# Reading an antibody interface on a DUF2283 protein

The target is a DUF2283 domain-containing protein from Micrococcales, and the sequence may cover just one domain of it.

Target sequence: MSVPHVAIDTEADAAYVYLVPEIEDDEAAQSLVVEVPGGEITIDLDEEGRVLGFEIVGAAALLRPETLEDAEDVTD

The binder is an antibody Fv whose starting design has no reliably predicted position on the target.

Starting design: VH: QVQLQESGPGLVEPSGTLSLTCAVSGGSLNVLNYLTWVRQTPGTGLEWIGEIDYRGVTNYNPSLKSRVTISVDKSKNQFSLKLSSVIAADTAAYYCARGVSSRIPTSYWGQGTLVTVSS VL: DIQMTQSPSSLSASVGDRVSITCRASQNINNYLNWYQQKPGKAPKLLINAATNLQSGVPSRVSGSGSGTDFTLTISSLQSEDFATYYCQQFRNYPHTFGQGTKVEIK

The two are predicted to dock like this:
């Protein structure tokens, strides 16, 4: 898949912004949680401190509508 | 509909290894996932065993962590539990569960399978 | 480990009664608390996510409240299908511990 790529689960109100095509096992060496008024953003970093992607909890509040509309819907 | 189905031997001898597989249907394990094992006895109630998430990061209950391995096979849409060196106290109903967010880590549950540890 | 203590351990009630079940965390868990219903021989079913969020398909007579350390599940008018055991679970810190359960029985 091309990156950046956004996937959303509308029932969970959560999204993931991929900056790599796939996050492999043990590739995320550090994850940092940032609380914001509308939810939380988790920053996944590799061993070199480079960003792999973001988990966004509170996606409807934190992402602009056009971003949500273009996201791949992965709701179960 | 997402469905989870546990499978594995219902009887395990003491000191052996309990090995269970959870098959997921109606949803993919190639997406963002939080995959959990939980067990239950009348005496101890519900006990969280551990979790493996979309990063491949595992978190195990400290009470069990030296004996527990949770793993994922994305190509088979399955995840598994291994519990080594079992004792009678490990007799329980075992459940698998799946969520797609750190805020809803256990949205869908399997029906459970009873595992008995007995000689 | 964060200990989760439910009250009461059991209760007897009639159809139409209002019932409340409390759950107390040994330390602050913000709103990182789920409520589950379990009927005999079946898996737990998620009712309430994050203390207050009613899950799809759960009747509106079920509600959750609280934050921090004290949480309440309320069933405003008990129905026959509500006789079950109810569990709380925190998911702020690993391990994600459960309360011991509250059995709701028909009087």
């Amino acid at each position: 898949m091309s990156v950046p790529h956004v996937a959303i689960d509308t029932e969970a109100d959560a999204a993931y912004v991929y900056l790599v095509p796939e996050i492999e096992d043990d590739e995320a060496a550090q994850s940092l949680v940032v609380e914001v008024p509308g939810g939380e953003i988790t920053i996944d970093l590799d061993e070199e401190g480079r960003v792999l992607g973001f988990e966004i909890v509170g996606a409807a509040a934190l992402l602009r509508p056009e971003t949500l509309e273009d996201a791949e819907d992965v709701t179960d | 509909q997402v469905q989870l189905q546990e499978s594995g031997p219902g009887l395990v001898e003491p000191s052996g290894t309990l090995s269970l597989t959870c098959a997921v249907s109606g949803g993919s394990l190639n997406v963002l996932n939080y995959l959990t094992w939980v067990r239950q006895t009348p005496g101890t109630g519900l006990e969280w065993i551990g979790e493996i998430d979309y990063r491949g990061v595992t978190n195990y209950n400290p009470s069990l962590k030296s004996r527990v391995t949770i793993s994922v096979d994305k190509s088979k849409n399955q995840f598994s539990l291994k519990l080594s060196s079992v004792i009678a106290a490990d007799t329980a109903a075992y459940y698998c569960a799946r969520g797609v967010s750190s805020r809803i880590p256990t949205s869908y549950w399997g029906q459970g399978t009873l595992v008995t540890v007995s000689s | 480990d964060i200990q989760m203590t439910q009250s009461p351990s059991s209760l007897s009630a009639s159809v139409g009664d209002r019932v409340s079940i409390t759950c107390r965390a040994s330390q602050n868990i913000n709103n990182y608390l789920n409520w589950y219903q379990q009927k005999p021989g079946k898996a737990p079913k998620l009712l309430i996510n994050a203390a207050t969020n009613l899950q799809s398909g759960v009747p509106s007579r079920v509600s959750g409240s609280g934050s921090g350390t004290d949480f309440t599940l309320t069933i405003s008018s008990l129905q026959s299908e509500d006789f079950a055991t109810y569990y709380c679970q925190q998911f702020r810190n690993y391990p994600h511990t459960f309360g011991q359960g509250t059995k709701v029985e028909i009087k």

The structures and binding effects described here, however plausible, are computed rather than measured. H: and L: mark the binder's heavy and light chains, and unprefixed residues belong to the target. Numbering is sequential along each chain, not an antibody scheme. Each step tests one substitution on the current lead, the best design so far.

## CDR-H3 and CDR-H1

Step 1. Is H:R103M, in CDR-H3, likely to harm binding?

Result: No, it is predicted to help greatly, and the variant becomes the current lead. The binder now has a credible placement, with methionine against target V57. An uncharged, flexible side chain plausibly suits this valine better, though arginine's own contacts are unknown.

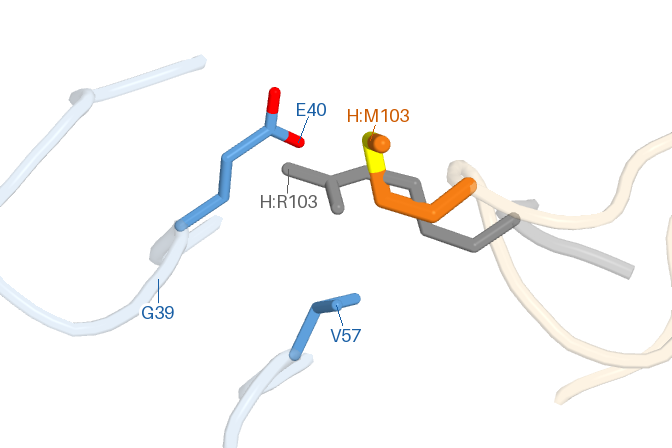
H:R103M near target E40 and V57, with the old side chain in gray, the new one in orange and target residues in blue. In every panel, a dashed line is a polar contact in that particular model; the text counts only contacts that most of the models share.

Step 2. Does H:L32M, in CDR-H1, make a better or a worse binder?

Result: A far worse one, by prediction. Leucine nestles among target D9, A14, A15, Y16 and E55, whereas with methionine the complex cannot be placed with confidence. Both are hydrophobic, so leucine's compact, branched shape probably matters.

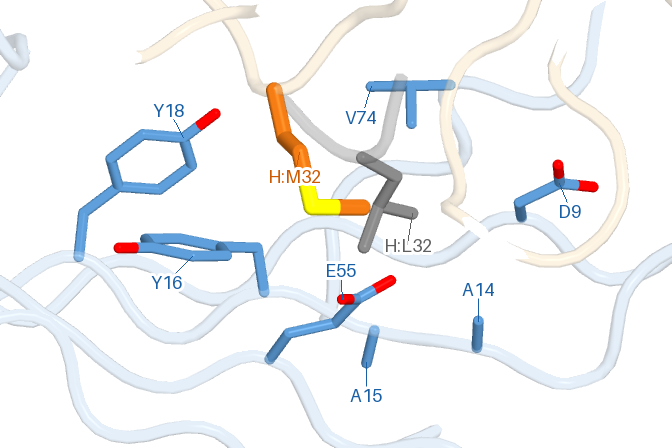
H:L32M with target D9, A14, A15, Y16 and E55.

Step 3. Were the binder to carry H:S101G in CDR-H3, how would it fare?

Result: Likely far worse than the current lead. Serine only grazes target A14, E55 and V57, and glycine still grazes A14 and E55. Although H:V100 gains contact with D9, H:L32 lets go of E55, H:R55 of Y16 and H:V57 of A28. Glycine may loosen the loop enough to disturb the wider interface.

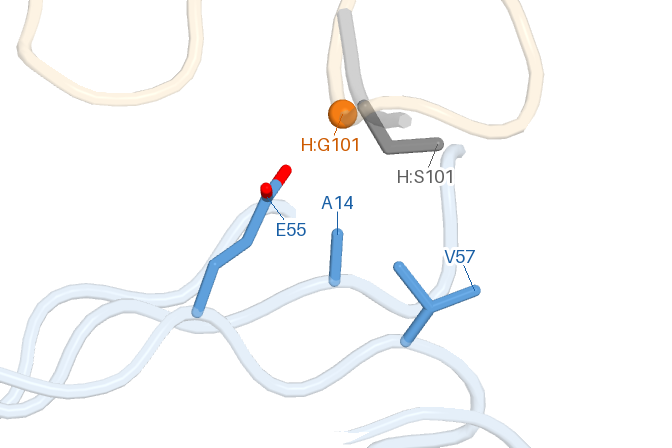
H:S101G with target A14, E55 and V57.

Step 4. Is the H:N30F variant, altered in CDR-H1, a poorer binder than the current lead?

Result: Yes, it is predicted to be much poorer. Asparagine rests against target V74, while the phenylalanine variant has no dependable docking position. The ring may be too bulky, even beside a hydrophobic partner, but there are no contacts to confirm this.

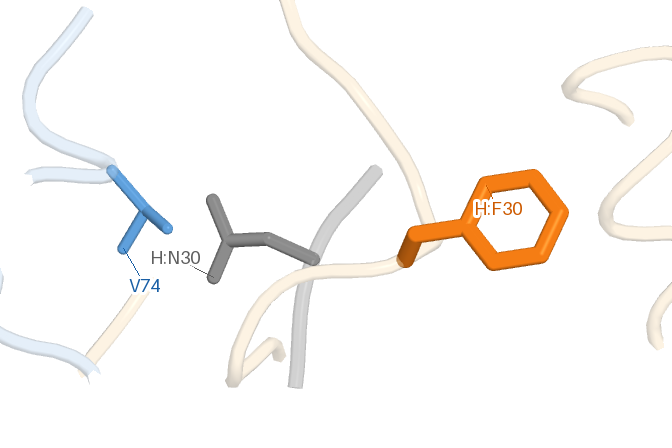
H:N30F near target V74, with the variant laid onto the earlier design's pose.

Step 5. What would you expect from H:S102R, in CDR-H3?

Result: Expect much stronger binding; this variant becomes the current lead. Serine hydrogen-bonds to target E40. Arginine forms a salt bridge with it, lies against V33 and E40, and keeps a backbone hydrogen bond to E55. Its length and positive charge appear to suit a nonpolar surface beside an acid.

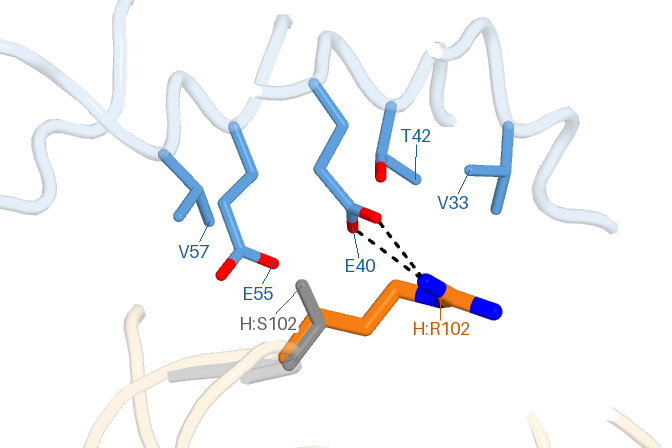
H:S102R with target V33, E40 and E55.

## CDR-H1 beside target Y16 and E55

Step 6. Is H:Y34F likely to harm binding?

Result: Yes, the predicted harm is large. Tyrosine hydrogen-bonds to target E55 and leans against it, while phenylalanine, lacking the hydroxyl, hardly reaches it. H:R102 gains a salt bridge to E55, but H:L32 loses its contact there and H:R55 leaves Y16. The hydroxyl may help organize this region.

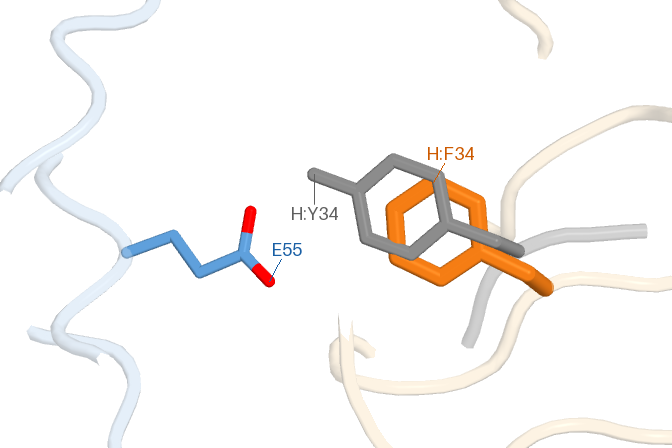
H:Y34F with target E55.

Step 7. Does H:Y34R make a better or a worse binder?

Result: A much worse one, as modelled. Arginine replaces tyrosine's hydrogen bond and packing at target E55 with a salt bridge. H:R55 shifts, gaining a hydrogen bond to S31 but losing its Y16 contact and its backbone bond to A28. Together with step 6, this suggests the site needs both ring and hydroxyl.

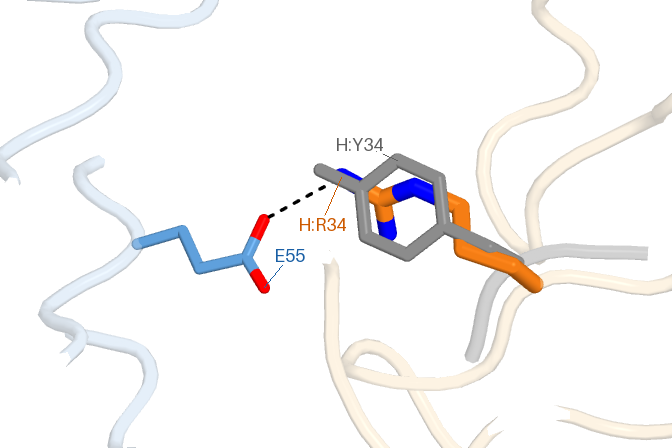
H:Y34R with target E55.

Step 8. With H:L32F, how would the binder compare with the current lead?

Result: Likely far worse. Phenylalanine keeps leucine's contacts with target A14, A15 and Y16, and adds A7 and a backbone hydrogen bond to Y18, but gives up D9 and E55. Nearby, H:N30 loses V74 and H:V31 loses Y18. The ring seems to displace the loop, again pointing to a site that fits leucine's shape.

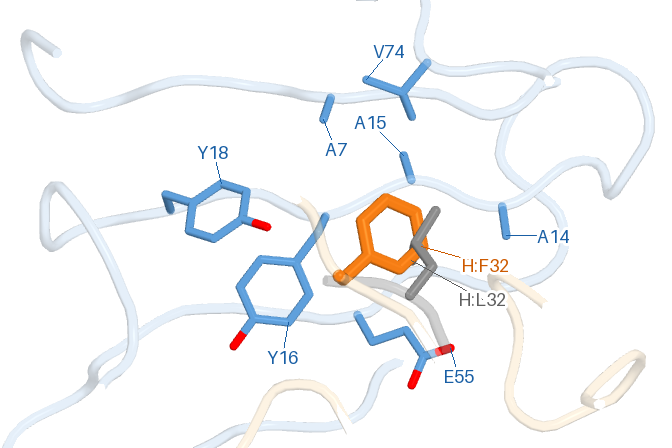
H:L32F with target A7, A14, A15, Y16, Y18 and E55.

## Around target E35, E40 and D44

Step 9. Is the L:R92L variant, altered in CDR-L3, a poorer binder than the current lead?

Result: Yes, far poorer in the prediction. Arginine forms a salt bridge with target E35, whereas leucine makes no lasting contact. The heavy chain also shifts: H:Y54 gains contacts with Y16 and D44, while H:R55 loses Y16. The bridge probably helps orient the whole Fv.

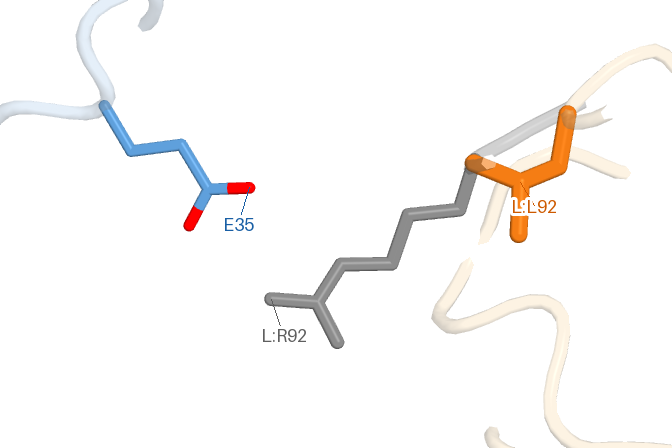
L:R92L with target E35.

Step 10. What would you expect from H:R102K?

Result: Expect weaker binding. Lysine keeps the salt bridge to target E40, hydrogen-bonds to T42 and rests against E55 and V57. However, arginine's packing against V33 and E40 and the backbone bond to E55 are gone, and H:L32 loses Y16 and E55. Arginine's broad, flat tip apparently offers more than charge.

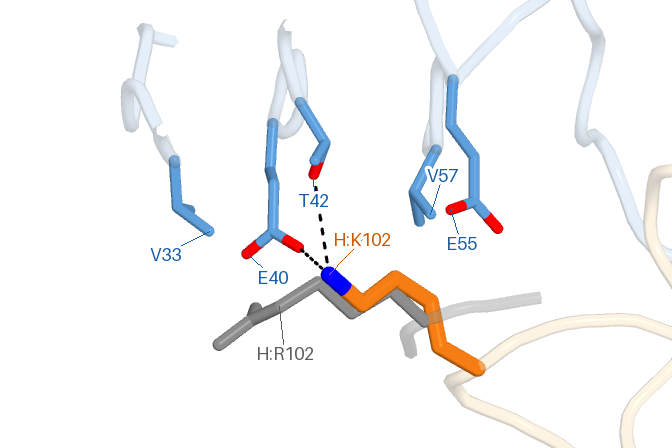
H:R102K with target V33, E40, T42, E55 and V57.

Step 11. Is H:R55E, in CDR-H2, likely to harm binding?

Result: Yes, severe harm is predicted. Arginine bridges to target D44 and E55 and lies against Y16 and I23. Glutamate hydrogen-bonds to Y16, but forfeits the bridges and brings negative charge close to D44. The backbone bond also moves from A28 to D26. Trading attraction for repulsion is the likely cause.

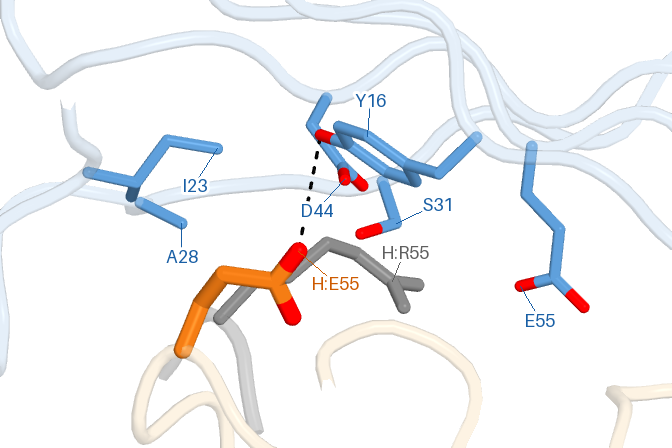
H:R55E with target Y16, I23, A28, D44 and E55.

Step 12. Does H:D53A, also in CDR-H2, make a better or a worse binder?

Result: A better one, by prediction, and it becomes the current lead. Aspartate sits near the like charge of target D44. Alanine makes no persistent contact, while H:V57 gains one with A29. Removing repulsion probably explains the gain. Several earlier variants also lose this close approach, but they sacrifice useful contacts too.

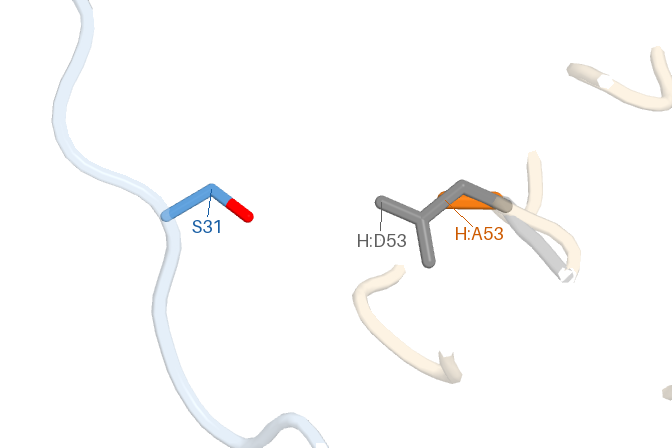
H:D53A near target S31.

## CDR-L1 and CDR-H3

Step 13. Were the binder to carry L:Y32R in CDR-L1, how would it fare?

Result: Likely on par with the current lead, which stays. Tyrosine lies against target E35 and E40 and hydrogen-bonds to E40. Arginine forms salt bridges with both, but H:R102 loses its packing against E40. The gains and losses may cancel.

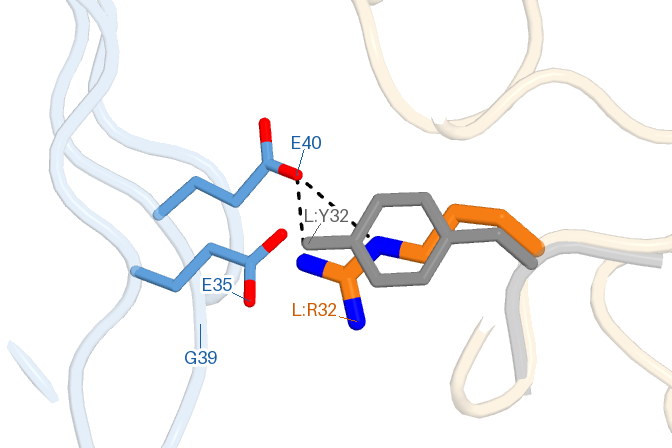
L:Y32R with target E35 and E40.

Step 14. Is the L:N30K variant, also altered in CDR-L1, a poorer binder than the current lead?

Result: No, it is predicted to be about equivalent, and is not kept. A hydrogen bond to target E35 becomes a salt bridge, while L:Y32 loses its contact there. Since L:R92 already pairs with E35, another positive charge may add little.

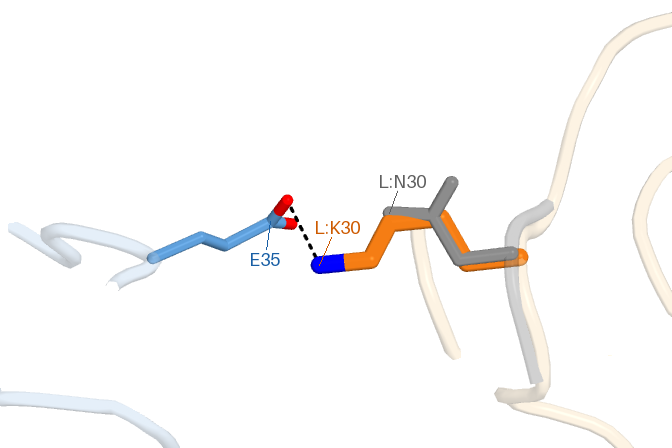
L:N30K with target E35.

Step 15. What would you expect from H:V100K, in CDR-H3?

Result: Expect roughly unchanged binding, so valine stays. Valine touches target A12, whereas lysine forms salt bridges with D9, E11 and D76. The contacts do not explain the lack of gain, though the cost of stripping water from charged groups can offset their attraction.

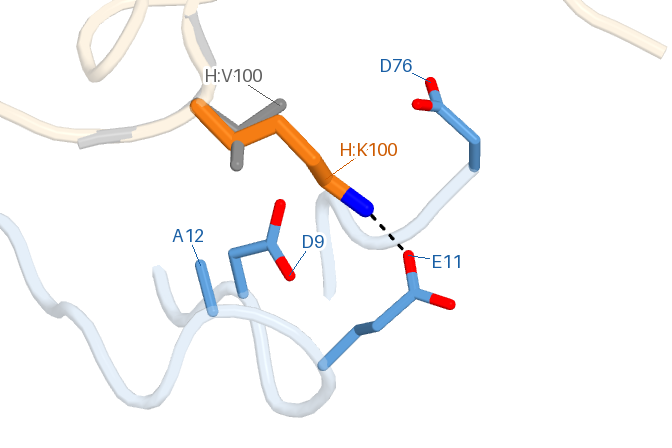
H:V100K with target D9, E11, A12 and D76.

Step 16. Is L:N30Q likely to harm binding?

Result: No, it is likely neutral, and the current lead stands. The longer glutamine loses asparagine's hydrogen bond and only brushes target E35, and L:Y32 again loses contact with E35. With lysine also tolerated, this position seems to contribute little.

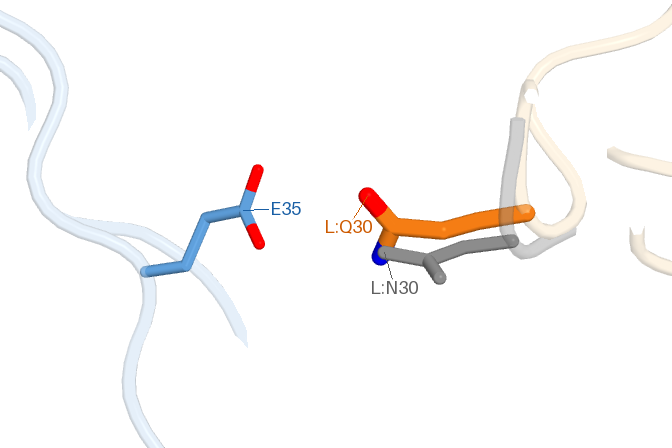
L:N30Q with target E35.

Step 17. Does H:S101R make a better or a worse binder?

Result: A far worse one, as computed. Serine only skims target A12, A14, E55 and V57. Arginine presses against A12, A14 and V57 and hydrogen-bonds to the A12 backbone, while H:I104 loses A12. A large, charged group may crowd this largely nonpolar spot. Given the glycine result, the loop seems to need a side chain here, but a small one.

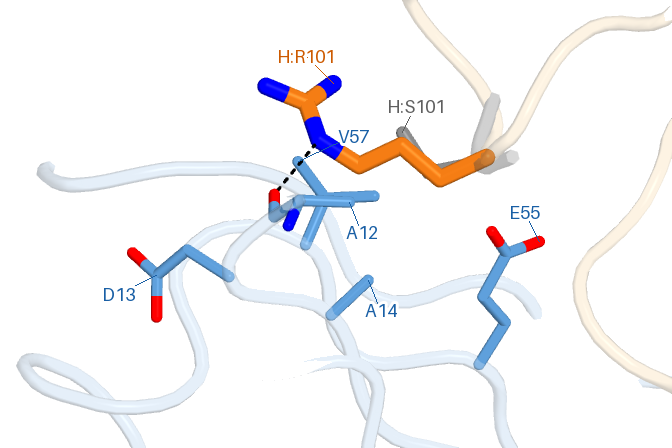
H:S101R with target A12, A14, E55 and V57.

Step 18. With H:I104Y in CDR-H3, how would the binder compare with the current lead?

Result: Likely about level, so isoleucine stays. Either side chain rests against target A12, although with tyrosine H:R102 loses its packing against E40. The position appears to have room for a ring without profiting from it.

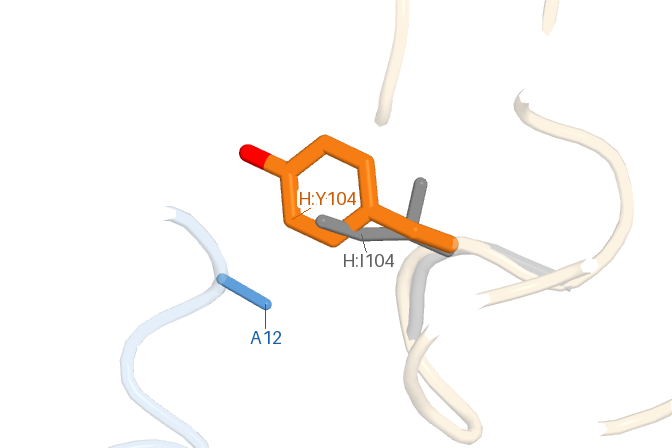
H:I104Y with target A12.

## What this target wants

The best design overall carries H:R103M, H:S102R and H:D53A. It is predicted to bind far better than the starting design, through a confidently modelled interface.

Final design: VH: QVQLQESGPGLVEPSGTLSLTCAVSGGSLNVLNYLTWVRQTPGTGLEWIGEIAYRGVTNYNPSLKSRVTISVDKSKNQFSLKLSSVIAADTAAYYCARGVSRMIPTSYWGQGTLVTVSS VL: DIQMTQSPSSLSASVGDRVSITCRASQNINNYLNWYQQKPGKAPKLLINAATNLQSGVPSRVSGSGSGTDFTLTISSLQSEDFATYYCQQFRNYPHTFGQGTKVEIK

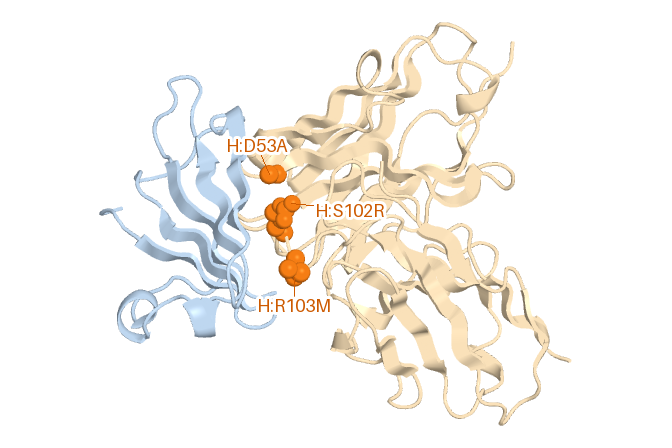
The whole final complex, with the target in pale blue, the binder in pale orange and the side chains that differ from the start as orange spheres.

The predictions favor well-placed arginines against this acidic surface: H:R55 at target D44 and E55, H:R102 at E40 and V33, and L:R92 at E35. They also favor specific shapes: leucine at H:32 against the A14–Y16 strand, tyrosine at H:34 bonding to E55, and methionine at H:103 against V57. Small side chains are preferred at H:30 (asparagine), H:53 (alanine) and H:101 (serine). Untested contacts extend the modelled interface, including H:V57 along A28–Q30, H:K74 with D25, and H:R98 and H:Y108 with D76.

L:30, L:32, H:100 and H:104 tolerate the substitutions tried, but added salt bridges at the first three bring no predicted gain. The predictions argue against acids near target D44, rings at H:30 or H:32, glycine or arginine at H:101, and even conservative swaps at H:32, H:34 and H:102. Above all, they favor positive charge only where the side chain fits without dislodging its neighbours.